# Side-chain swaps in a minibinder against Campylobacter YedF

A tyrosine on a helix, just past a proline-cysteine-proline loop, marks the site studied here on YedF, a sulfurtransferase-like selenium metabolism protein from an unclassified Campylobacter. The binder is an 88-residue minibinder.

Target sequence: MKIDYSITLLGEPCPYPAIVANEAINKLKSGEVLEIISDCPQSINGIVPDMKKLGHSCEVVQNGSVLGFYITKS

Starting binder: SNLVSPKELVLAALRKFKEDIENGEFDEAPDEIVALKRALRRLKKAKDSKESRELLRLHEELAEAVKNGDKEGIIFYLDKMIKVAEKV

Every structure and binding outcome here comes from computation, and none is measured. Each design is compared with the parent sequence, the best one up to that point.

## 1. Positions 30, 44 and 61

The swaps are P to E at position 30 and K to E at position 44, in the binder's second helix, and E to K at position 61, in its third. None of the old residues contacts the target steadily.

With these installed, the design is predicted to be a roughly equivalent binder. The new residues also lack steady contacts, which probably explains the indifference. The parent sequence stays.

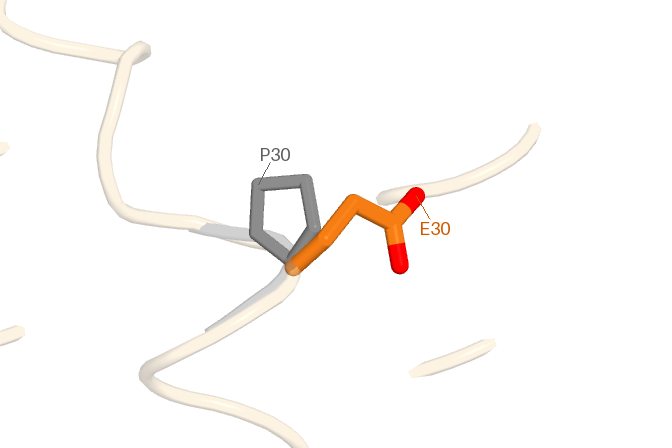
P to E at position 30, with the old side chain gray and the new one orange; target residues, blue in these close-ups, are too distant to appear. These views use one predicted model apiece and draw its polar contacts as dashes; the text follows the consensus of the predictions, so the two can differ.

## 2. Positions 8, 12 and 38

The first helix takes E to D at position 8 and A to Y at position 12, and the second takes R to K at position 38. Binder E8 forms a salt bridge with target K27, A12 rests on target E23, and R38 pairs with target E12 while touching P13.

In this variant, the modelled hold on the target is far weaker. Both salt bridges survive, but D8 sits near the like charge of target E23. Binder Y12 meets target I19, N22 and E23, and binder L3 loses its backbone hydrogen bond to K27. Repulsion or crowding may contribute, though no swap is isolated. All three are dropped.

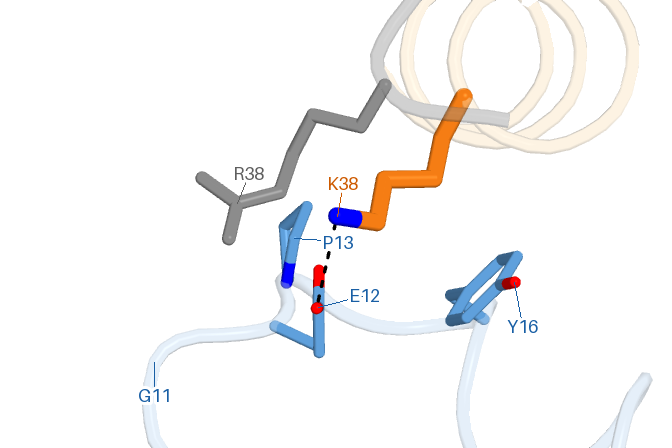
R to K at position 38, with target G11, E12, P13 and Y16.

## 3. Position 13

The swap is A to R at position 13, in the first helix, where the alanine only grazes target I19.

There is reason to expect that it makes binding far weaker. No reliable bound arrangement emerges, so new contacts are unknown. A long, charged side chain plausibly fits poorly against this hydrophobic patch. A13 stays.

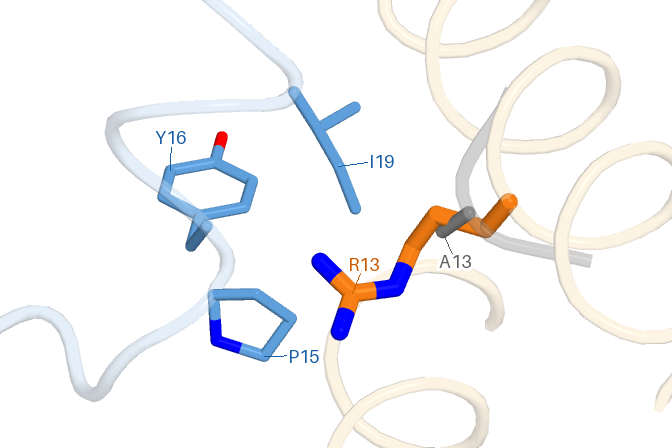
A to R at position 13, with target P15, Y16 and I19.

## 4. Position 16, glutamate

The swap is K to E at position 16, where the first-helix lysine lies against target P15 and I19.

Its predicted effect on binding is unfavorable. Glutamate makes no steady contact, and binder L9 loses touch with target E23. Lysine's longer hydrocarbon stem probably suits this nonpolar surface better, and it is retained.

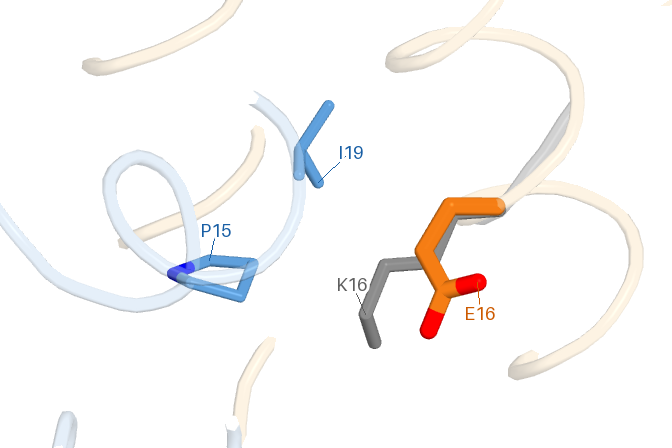
K to E at position 16, with target P15 and I19.

## 5. Position 42

The swap is R to K at position 42, in the second helix. The arginine forms a salt bridge with target E12 and a hydrogen bond to target Y16.

With lysine introduced, predicted affinity rises. The salt bridge persists, while the hydrogen bond and binder A35's packing on target Y16 disappear, so the contacts do not explain the gain. This design becomes the parent sequence.

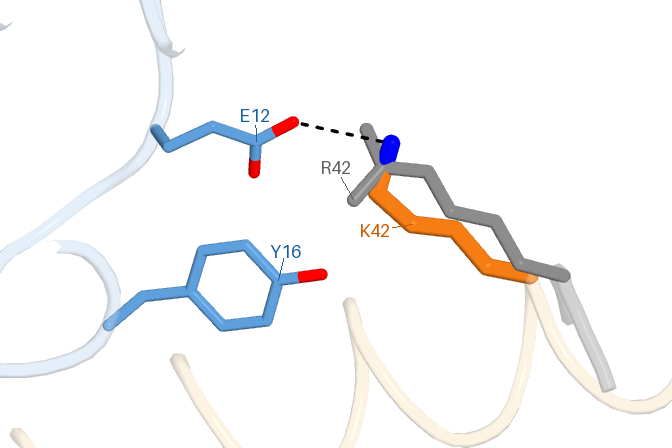
R to K at position 42, with target E12 and Y16.

## 6. Positions 3, 12 and 38

The swaps are L to V at position 3, A to I at position 12 and R to Q at position 38. L3, in the binder's opening loop, nestles against target Y5, A24 and K27, and A12 touches target E23. R38 engages target E12, P13 and the backbone of G11.

With these installed, the design is predicted to be a far inferior binder, and its placement on the target is uncertain. Shorter reach at 3, added bulk at 12 or lost charge at 38 could each matter. None is kept.

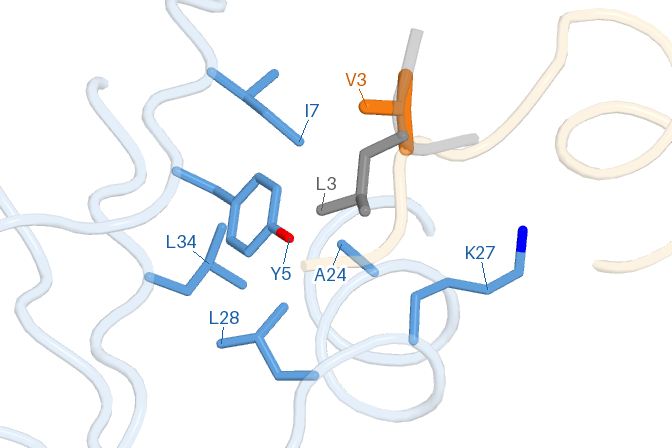
L to V at position 3, overlaid on the parent's pose, with target Y5, I7, A24, K27, L28 and L34.

## 7. Position 16, aspartate

The swap is K to D at position 16, where lysine now contacts target I19.

In this variant, the computed hold on the target is weaker. Aspartate still touches I19, but binder L9 leaves target E23 and binder R38 loses its hydrogen bond to G11. Together with design 4, this suggests that the patch disfavors a carboxylate. The parent sequence is unchanged.

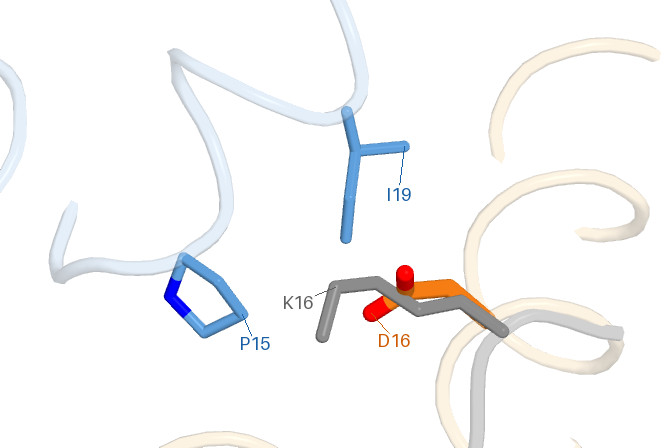
K to D at position 16, with target P15 and I19.

## 8. Positions 8, 9 and 38

The swaps are E to Q at position 8, L to F at position 9 and R to E at position 38. E8 pairs with target K27, first-helix L9 contacts target V20 and E23, and R38 engages target G11, E12 and P13.

There is reason to expect that the combination makes binding far weaker. Q8 offers K27 only a hydrogen bond, F9 spreads over target Y16, I19 and V20, and E38 has no steady partner. Losing two salt bridges is a likely cause, though the phenylalanine may also contribute. The set is discarded.

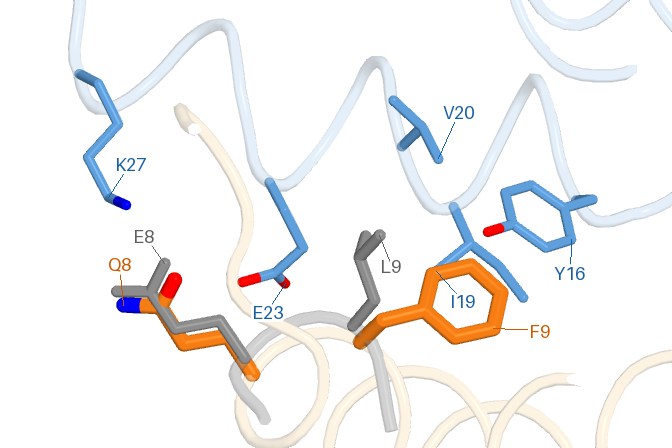
L to F at position 9 and E to Q at position 8, with target Y16, I19, V20, E23 and K27.

## 9. Position 12

The swap is A to N at position 12, where alanine sits against target E23.

Its predicted effect on binding is strongly unfavorable, and the complex cannot be modelled with confidence. Tyrosine and isoleucine here also belong to much poorer designs, suggesting little room between the helices. Asparagine is not adopted.

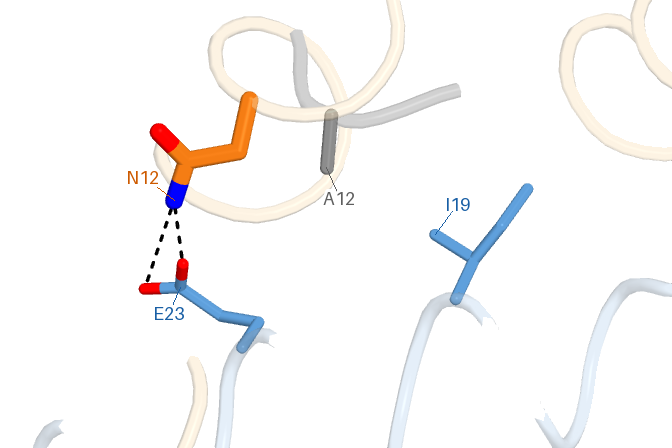
A to N at position 12, with target I19 and E23.

## 10. Position 9, valine

The swap is L to V at position 9, where leucine contacts target V20 and E23.

With valine introduced, predicted affinity rises. V9 packs against target Y16 and V20, binder A13 settles on I19, and binder A35 meets P15 and Y16. A compact hydrophobic side chain may let both binder helices seat more closely. V9 joins K42 in the parent sequence.

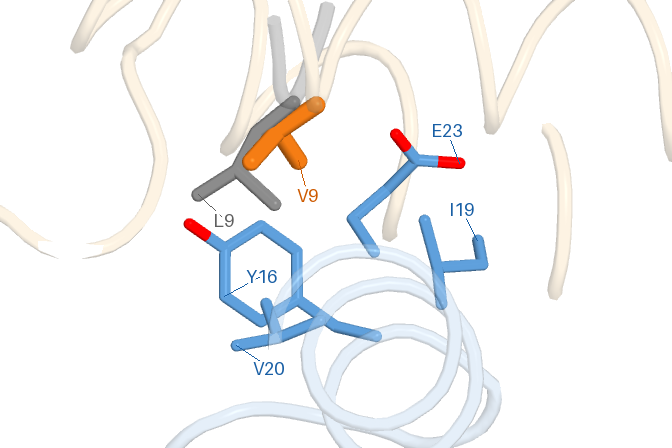
L to V at position 9, with target Y16, I19, V20 and E23.

## 11. Positions 12, 16 and 32

The swaps are A to G at position 12, K to Y at position 16 and, in the second helix, E to D at position 32. The old residues touch target E23, I19 and P15, respectively.

With these installed, the design is predicted to be a superior binder. The binder's new Y16 covers target P15, A18 and I19, while G12 and D32 only brush the target. Binder E19 gains a salt bridge with target K53. An aromatic ring plausibly suits the nonpolar patch, and glycine may make room, but their contributions cannot be separated. All three enter the parent sequence.

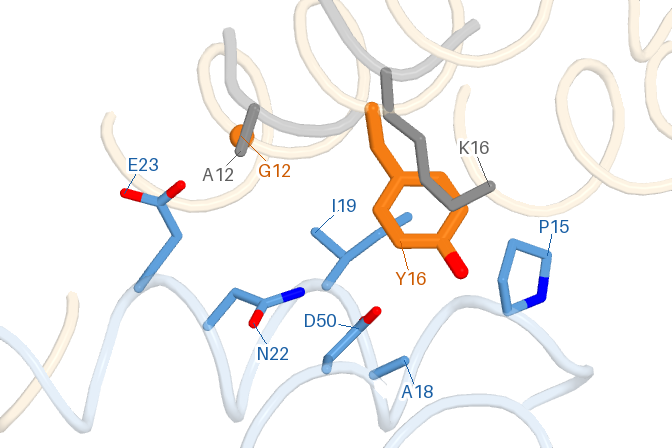
K to Y at position 16 and A to G at position 12, with target P15, A18, I19, N22, E23 and D50.

## 12. Position 38

The swap is R to H at position 38. Arginine now pairs with target E12 and leans on target Y16.

In this variant, the modelled hold on the target is essentially unchanged. Histidine hydrogen-bonds to E12 and packs against target P13 and Y16, which may make up for the salt bridge. R38 stays.

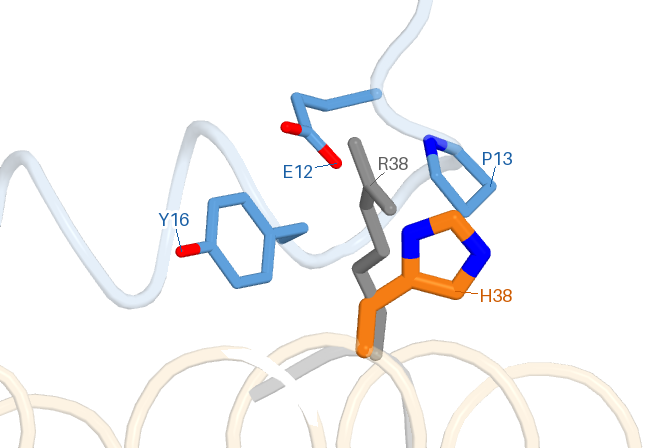
R to H at position 38, with target E12, P13 and Y16.

## 13. Position 31

The swap is D to L at position 31, a second-helix site that skims target C14 and P15.

There is reason to expect that it makes binding neither appreciably stronger nor weaker. Leucine's contact is just as marginal, so it probably buries little hydrophobic surface. D31 remains.

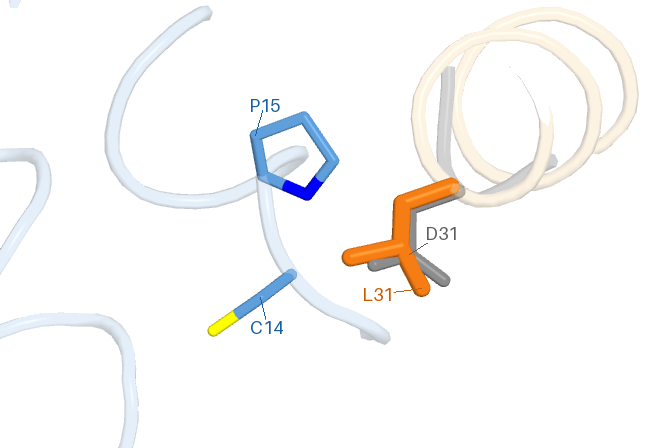
D to L at position 31, with target C14 and P15.

## 14. Positions 13, 39 and 42

The swaps are A to M at position 13, A to N at position 39 and K to R at position 42. A13 rests on target I19, second-helix A39 grazes target Y16, and K42 contacts both that tyrosine and target E12.

Their combined predicted effect on binding is strongly unfavorable. M13 and N39 both press on target Y16, and R42 keeps only the salt bridge. Binder V9 loses target V20, binder Y16 loses A18, and the bridge to K53 breaks. Added bulk may wedge the partners apart, and the swap at 42 also undoes the gain of design 5. The parent sequence stands.

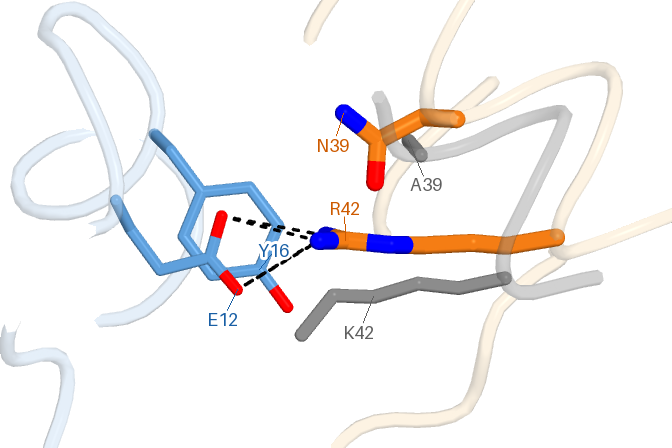
K to R at position 42 and A to N at position 39, with target E12 and Y16.

## 15. Position 9, glycine

The swap is V to G at position 9, where valine contacts target Y16 and V20.

With glycine introduced, predicted affinity falls. G9 scarcely reaches target I19, and binder R38 loses its packing on target Y16. Shrinking beyond valine probably leaves a hydrophobic gap and may loosen the helix. V9 is retained.

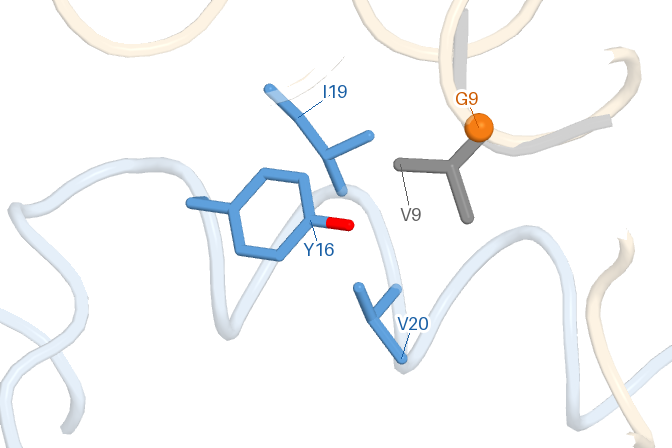
V to G at position 9, with target Y16, I19 and V20.

## 16. Position 8

The swap is E to F at position 8, where glutamate pairs with target K27.

With phenylalanine installed, the design is predicted to be a far inferior binder. The ring makes only glancing contact with target E23 and K27. Binder L3 gains contact with target L28 but loses its backbone hydrogen bond to K27. The charge pair probably helps secure this end of the interface, so E8 stays.

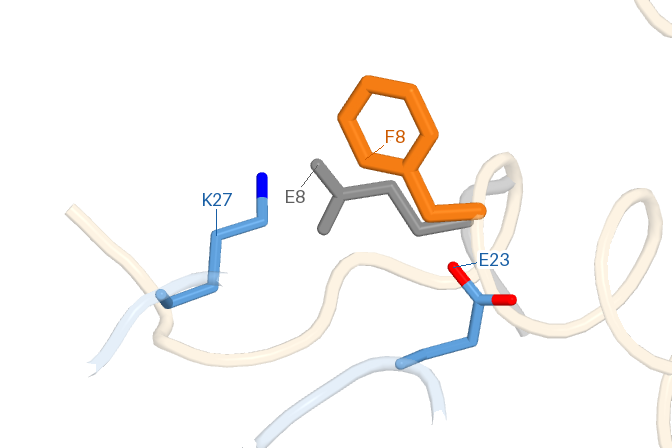
E to F at position 8, with target E23 and K27.

## What the predictions favor

The best sequence is design 11, which has a confidently modelled interface and is predicted to bind far better than the start. It carries L to V at position 9, A to G at position 12, K to Y at position 16, E to D at position 32 and R to K at position 42.

Final binder: SNLVSPKEVVLGALRYFKEDIENGEFDEAPDDIVALKRALRKLKKAKDSKESRELLRLHEELAEAVKNGDKEGIIFYLDKMIKVAEKV

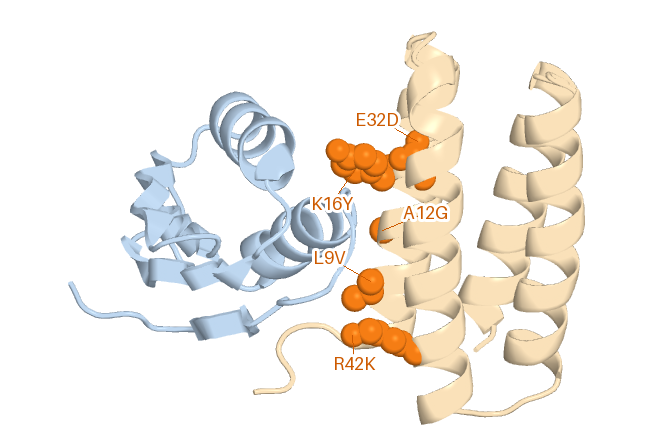
The final complex, with the target pale blue, the binder pale orange and side chains that differ from the start as orange spheres.

The predictions favor close nonpolar packing along the target helix. At binder position 9, valine does better against target Y16 and V20 than leucine or glycine. Position 16 carries tyrosine over target P15, A18 and I19, although that swap is never tested alone. Binder L3 and V4 cover the area around target A24, and A35 sits on target P15 and Y16.

Charge pairs flank this core. Binder E8 meets target K27, and binder E19 meets target K53. Target E12 is served by position 42, where lysine is preferred to arginine, and position 38, where arginine and histidine fare about equally.

The models argue against side chains larger than alanine at binder positions 12 and 13, acids at 16, and replacing the glutamate at 8. The swaps tried at 30, 31, 44 and 61, on or beyond the rim of the interface, bring no predicted benefit.